A nanobody against a family 25 carbohydrate-binding protein

The target was a carbohydrate-binding family 25 protein from Eubacteriales: MDIRESHPTIDMRNNYSADESAGVTVYPTPITQGEHINVIYNGLLAKSGADGIWLHYGFGPHNNWHDVKDLKMFKTGRGWEHTFQVTDPTRLNFCFKDSANNWDNNNGLNWSFEIHHGKTY

The starting binder was a nanobody: QVQLQESGGGLVQPGGSLRLSCAASGFTLSDYSNRWYRQAPGEEREFVAFISRSGAYTNYADSVKGRFTISRDNGKNTLYLQMNSLKPEDTAVYFCVAQRGPFDNSWGQGTQVTVSS

Here is the predicted structure of the unmutated complex.
């Protein structure tokens, strides 16, 4: 599939139109086990003047995460972002917090992506 | 026992004002970041306003900036939304929300605001 290589960022933003109103971009999608992904956040905490934002993520069912970790995000010209490798074969789930423990959990939905078991040559 | 209860909604003419209150019981509202959302019939819930746990930071949907003000009185454990220059498109049920962590969301029952043209 190369439908996105022409417009990867735009396609991801359009593909996440429901999440776009929440200010989150994930690239690339769909997520394949073992690849690096980039998460960009411009949501409520960023718009509210947070001085630091952490990606709070875990794997497994969208309502019961395991291996939960916090990654400090980097402020760039695109927003707050972090790139990391997705090695778990299940689902990626995440939300955001700032340095003062304000949270953005997408109204309780969080963000949840299937991780695909791509076999390629 | 954990409860948020909104009040202060009603019928108002365009250009008018209302102040919504959201009283929390069973927990301390300032341990959470707090939000107002609204929902018009047949539409999805829409973000309106945010106030941080400390009260130091606020944010608003573009459609309400300059007209609405979120605030909190920690002594009364109550969240407020001052709504000025109301427009017919502000007609909705308004909900307050307290949020902490990935799974901890507390929602009020909602209060109806109707702005008739």
């Amino acid at each position: 599939m190369d439908i996105r290589e022409s417009h990867p960022t735009i396609d991801m933003r359009n593909n996440y139109s429901a999440d776009e109103s929440a200010g989150v971009t994930v690239y690339p999608t769909p997520i394949t086990q073992g690849e690096h992904i980039n998460v960009i956040y411009n949501g409520l905490l960023a718009k509210s003047g947070a001085d630091g934002i952490w990606l709070h993520y875990g794997f497994g069912p969208h309502n019961n995460w395991h291996d939960v970790k916090d990654l400090k995000m980097f402020k760039t010209g695109r927003g707050w972002e972090h790139t990391f490798q997705v090695t778990d074969p299940t689902r990626l789930n995440f939300c955001f917090k700032d340095s003062a423990n304000n949270w953005d959990n997408n109204n309780g939905l969080n963000w949840s992506f299937e991780i695909h078991h791509g076999k390629t040559y | 026992q954990v409860q948020l209860q909104e009040s202060g909604g009603g019928l108002v003419q365009p250009g008018g004002s209302l102040r919504l209150s959201c009283a929390a019981s069973g927990f301390t509202l300032s341990d959470y970041s707090n939000r107002w959302y609204r929902q018009a019939p047949g539409e999805e819930r829409e973000f309106v306003a945010f106030i941080s746990r400390s009260g130091a930071y606020t944010n608003y949907a573009d459609s309400v900036k300059g007209r609405f003000t979120i605030s909190r009185d920690n002594g009364k454990n109550t969240l407020y939304l001052q709504m000025n220059s109301l427009k017919p498109e502000d007609t909705a049920v308004y909900f307050c929300v307290a949020q902490r962590g990935p799974f901890d969301n507390s929602w009020g029952q909602g209060t109806q605001v109707t702005v008739s043209s």

Residues are numbered sequentially along each chain, not by an antibody scheme. All structures and outcomes here are computed predictions, unverified by measurement.

The site comprised a helical patch around target L44 and S48, a group including H56, W65, C95 and W103, and an asparagine-rich stretch from N101 to N110. The binder's CDR2 lay against the helix and target N101 and N102, CDR3 reached the tryptophans and target N105, and framework residues met L44 and N107.

The first candidate made Y57M+N59Q in CDR2, where Y57 had rested on target S48, and N59 on L44 and S48. The prediction was a gain in affinity over the start. M57 kept S48, while Q59 touched L44 and K47 and hydrogen-bonded to the K47 backbone. Binder Q99 also gained a bond to the target W103 backbone. Glutamine's longer reach may have helped, though neither change was isolated. This became the current lead.

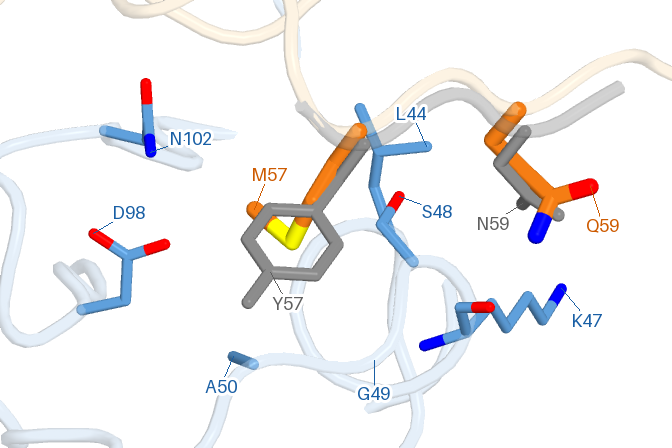
Y57M+N59Q near target L44, K47 and S48, with old side chains gray, new ones orange and target residues blue. These views use one predicted model apiece and draw its polar contacts as dashes; the description keeps to bonds found in a majority of the models.

In M57K+G101L, the methionine on target S48 was replaced along with a CDR3 glycine whose backbone bonded to target N105. Predicted affinity was far lower than the current lead's. The binder could not be placed reliably, so no contacts explain the loss; either the new charge or crowding in CDR3 could be responsible.

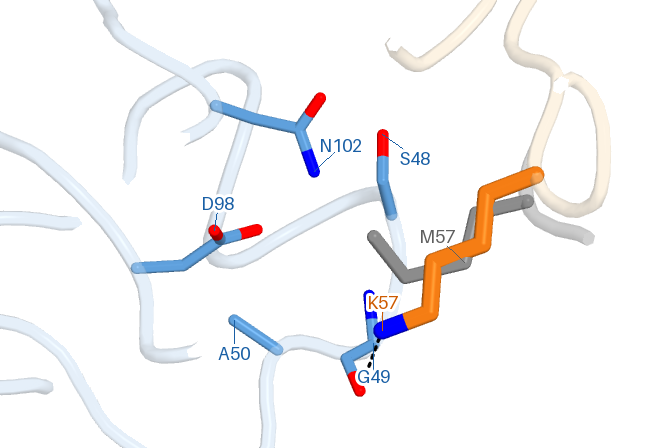
M57K beside target S48, G49 and A50.

F103V shortened a CDR3 side chain that lay against target N63 and W65. Modelled binding was far worse than that of the current lead. No dependable complex emerged, but valine plausibly lacked the reach and flat surface of the ring.

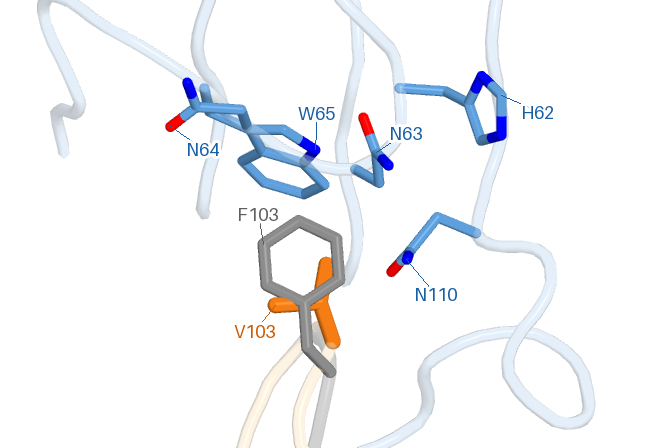
F103V near target N63 and W65.

Next came Q59Y+P102Y+N105Q. Binder Q59 had held target L44 and K47, P102 had nestled among H56, W65, C95 and W103, and binder N105 had bonded to target N105. Carrying these changes, the binder was predicted to be greatly impaired relative to the current lead. Y59 lost the K47 backbone bond, Y102 lost C95 and W103, and Q105 bonded instead to the target backbone at N107 and G108. Tyrosine may have fitted poorly where compact proline had sat, though any of the changes could have contributed.

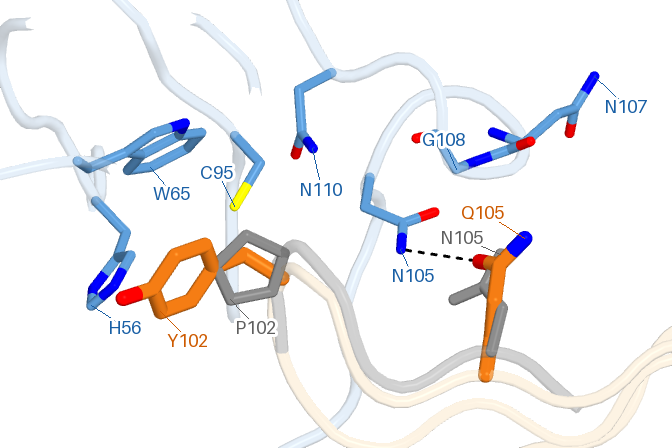
P102Y+N105Q among target H56, W65, C95 and N107.

Q99N trimmed a CDR3 residue that bonded to target N105 and the W103 backbone. Engagement with the target was predicted to strengthen, and the candidate became the current lead. Yet N99 only grazed those residues, so the contacts do not explain the gain. Glutamine's hydrogen bonds may not have repaid the cost of stripping water from its amide.

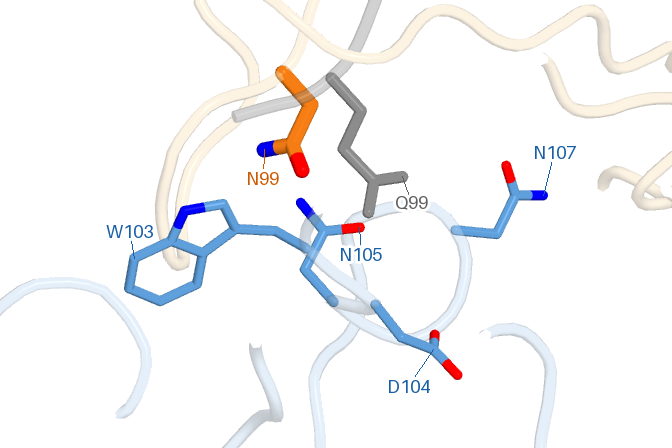
Q99N beside target W103 and N105.

N99Y+D104Y replaced that lightly touching asparagine and a binder aspartate bonded to target N105. The computed result was a large loss in affinity against the current lead. No reliable arrangement was found, and two bulky rings may have been more than CDR3 could accommodate.

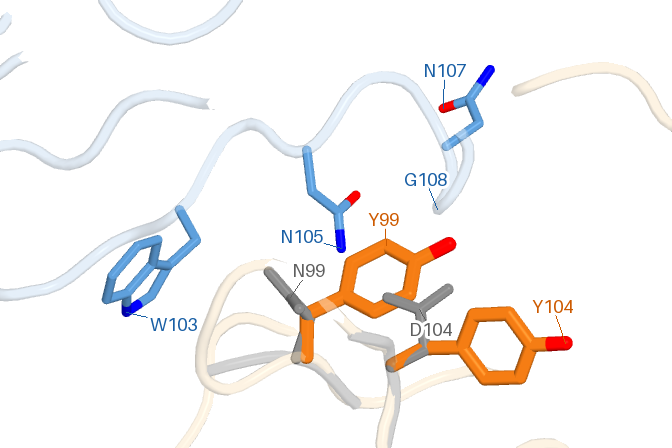
N99Y+D104Y near target W103, N105 and N107.

G101N added a side chain to the binder glycine, which by then only brushed target W103 and N105. Predicted affinity fell far below the current lead's, and the binding geometry was uncertain. Together with the earlier leucine candidate, this suggested that the loop needed glycine's small size or unusual backbone angles.

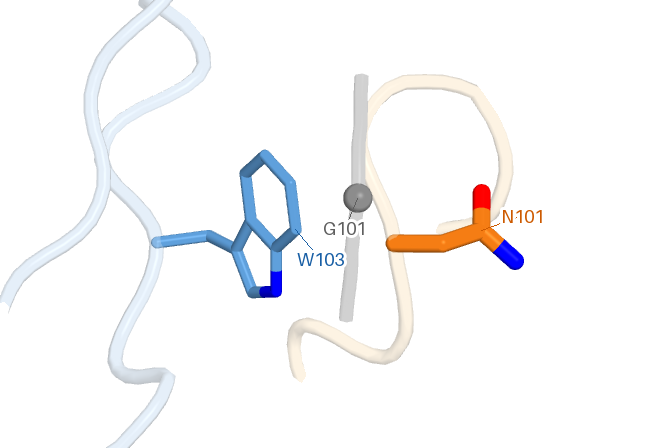
G101N beside target W103.

R53I altered a CDR2 arginine that touched target N101, bonded to the A100 backbone and, through its own backbone, bonded to N102. Modelled binding was better than that of the current lead, and the change was kept. I53 gave up the A100 bond but retained the other contacts, while binder R100 settled against target N101. A shorter, less flexible side chain perhaps provided the packing at lower cost.

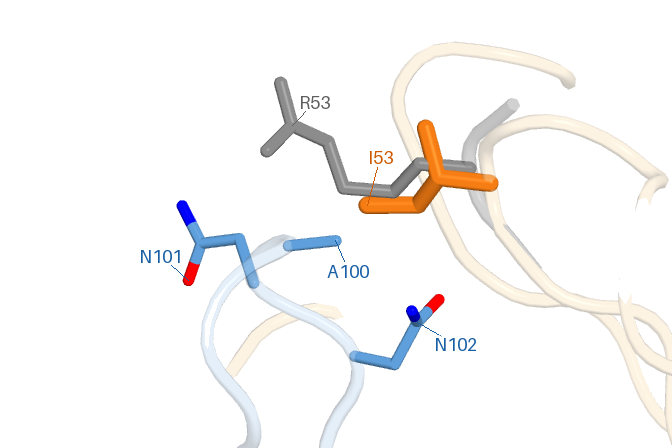
R53I near target A100, N101 and N102.

R100W exchanged the CDR3 arginine now lying on target N101. With this change, the binder was expected to bind less well than the current lead. W100 still touched N101 and binder S33 gained target N102, but binder P102 lost target W103. The large ring may have disturbed the seating of the loop.

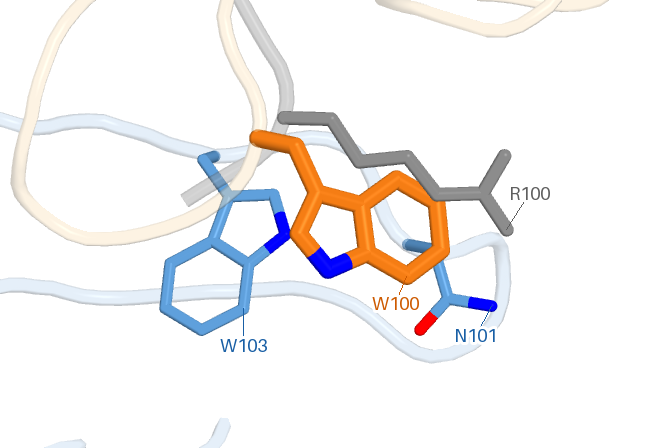
R100W beside target N101 and W103.

P102I+F103H+D104N changed the proline among the target's aromatic residues, the phenylalanine on N63 and W65, and the aspartate bonded to target N105. Predicted engagement faded sharply compared with the current lead. The binder shifted: I102 lost target C95 and W103, and H103 merely skimmed target N105. N104 kept its bond, but binder R35 and R100 lost their contacts. Poorer nonpolar packing was a plausible cause, although the changes were not separated.

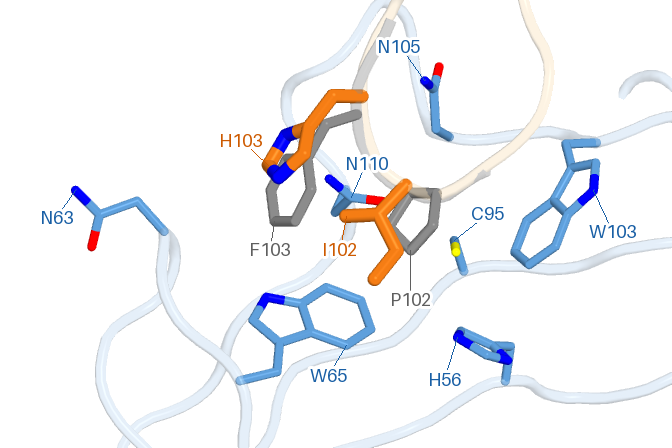
P102I+F103H among target H56, N63, W65, C95 and W103.

In R35L+N99L+N105M, the CDR1 arginine had bonded to target N105, N99 had grazed target W103 and N105, and binder N105 had lacked a steady partner. The prediction was a gain in affinity, making this the current lead. L35 only brushed target L44, but L99 lay against W103 and N105, and M105 against N107 and G108. Binder G101 regained its backbone bond to target N105, while R100 and D104 lost their contacts. Added nonpolar packing probably outweighed the lost side-chain bonds, with the credit belonging to the set.

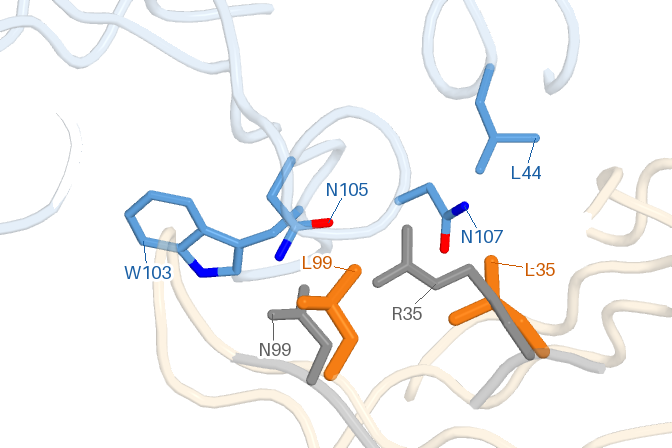
R35L+N99L near target L44, W103 and N105.

S33Y+L35I+S52R changed three binder residues in marginal contact: S33 with target N102 and W103, L35 with L44, and S52 with N102. Computed affinity was far lower than the current lead's. There was no trustworthy structure to interpret, but the serines may have occupied spaces too tight for large replacements.

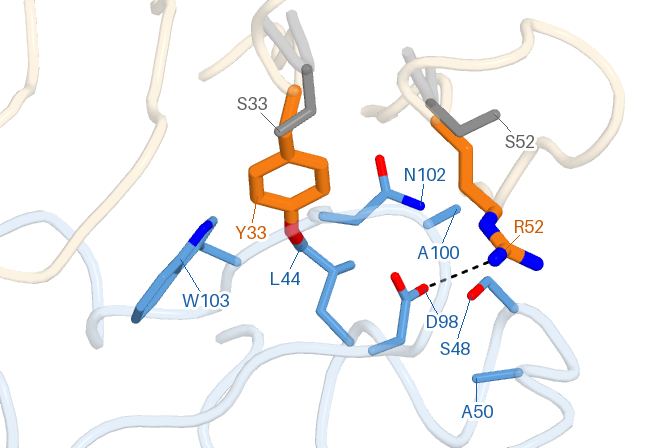
S33Y+S52R near target N102 and W103.

R100P put proline in place of a binder arginine that now scarcely reached target N101 and W103. Predicted binding was worse than that of the current lead. P100 made a backbone bond to W103 and binder I53 gained packing against target N102, but G101 lost its bond to target N105 and P102 lost W65. Proline's constraint probably reshaped the neighboring part of the loop.

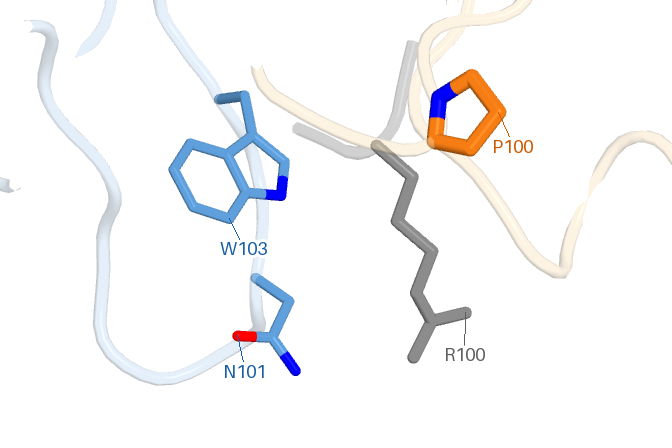
R100P beside target N101 and W103.

F103I replaced the binder ring lying on target N63 and W65. Carrying it, the binder was modelled as weaker than the current lead. I103 kept N63 but lost W65, while binder S33 gained target N102. Hydrophobicity alone apparently could not replace the aromatic contact.

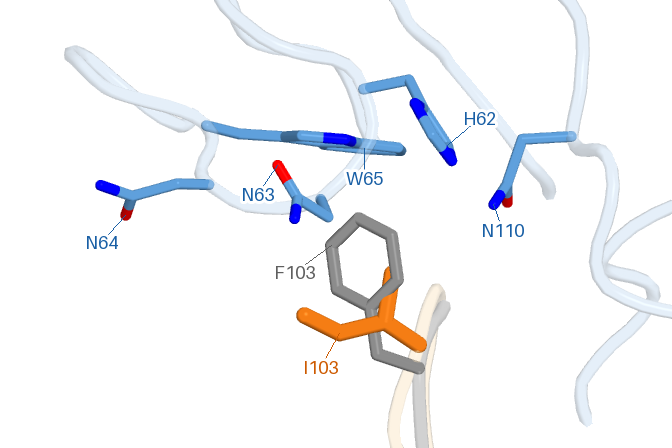
F103I near target N63 and W65.

F50I changed a CDR2 residue spanning target L44, S48 and N102. Engagement was predicted to weaken greatly relative to the current lead. I50 reached only L44, and binder G101 lost its bond to target N105. The broad ring had probably steadied the interface by bridging the helix and the adjacent strand.

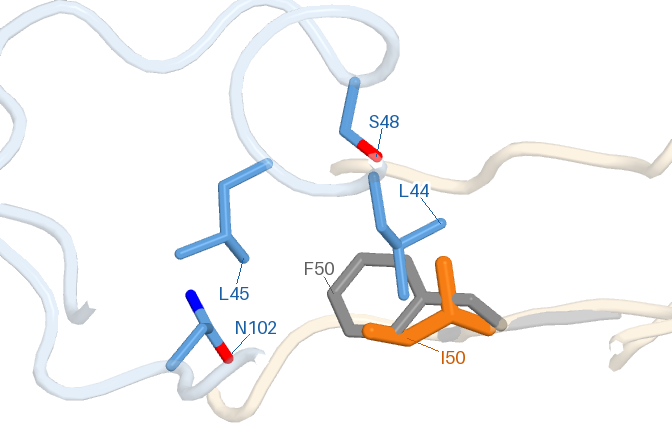
F50I among target L44, S48 and N102.

In S52T+I53L+F103L, the serine had brushed target N102, the isoleucine had contacted N101 and N102, and the phenylalanine had covered N63 and W65. The prediction was a loss in affinity against the current lead. T52 and L53 both added packing against N102, but L103 lost W65 and binder G101 lost its backbone bond. The missing ring was a likely contributor, in keeping with the other changes at that position.

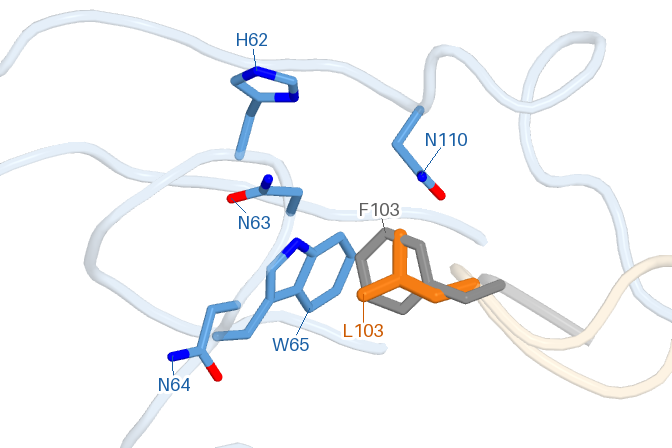
F103L near target N63 and W65.

The best design overall carried R35L+R53I+Y57M+N59Q+Q99L+N105M and was predicted, with a confidently modelled interface, to bind far better than the start: QVQLQESGGGLVQPGGSLRLSCAASGFTLSDYSNLWYRQAPGEEREFVAFISISGAMTQYADSVKGRFTISRDNGKNTLYLQMNSLKPEDTAVYFCVALRGPFDMSWGQGTQVTVSS

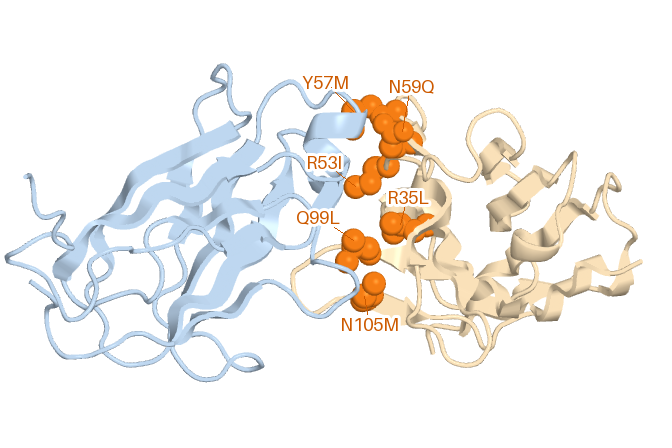
The final complex, with the target pale blue, the binder pale orange and side chains that differ from the start as orange spheres.

Against this target, the predictions favored a CDR3 built around binder G101, P102 and F103: glycine for room or backbone freedom, compact proline against target H56, W65, C95 and W103, and an aromatic ring on N63 and W65. Backbone bonds tied this segment to target N105 and N110. In CDR2, they favored the F50 ring across target L44, S48 and N102, isoleucine over arginine at 53, and the M57 and Q59 pair along the helix. Framework F47 covered target L44, while Y37 and W107 met N107.

Although the site was rich in asparagine, the predictions preferred medium-sized nonpolar side chains at binder 35, 99 and 105, taken together, and several side-chain hydrogen bonds appeared dispensable. They disfavored aliphatic replacements for F50 or F103, a side chain at 101, and tryptophan or proline at 100. Less certainly, because these came only in combinations, they also argued against replacing P102 or adding bulky residues at binder 33, 52, 99 and 104.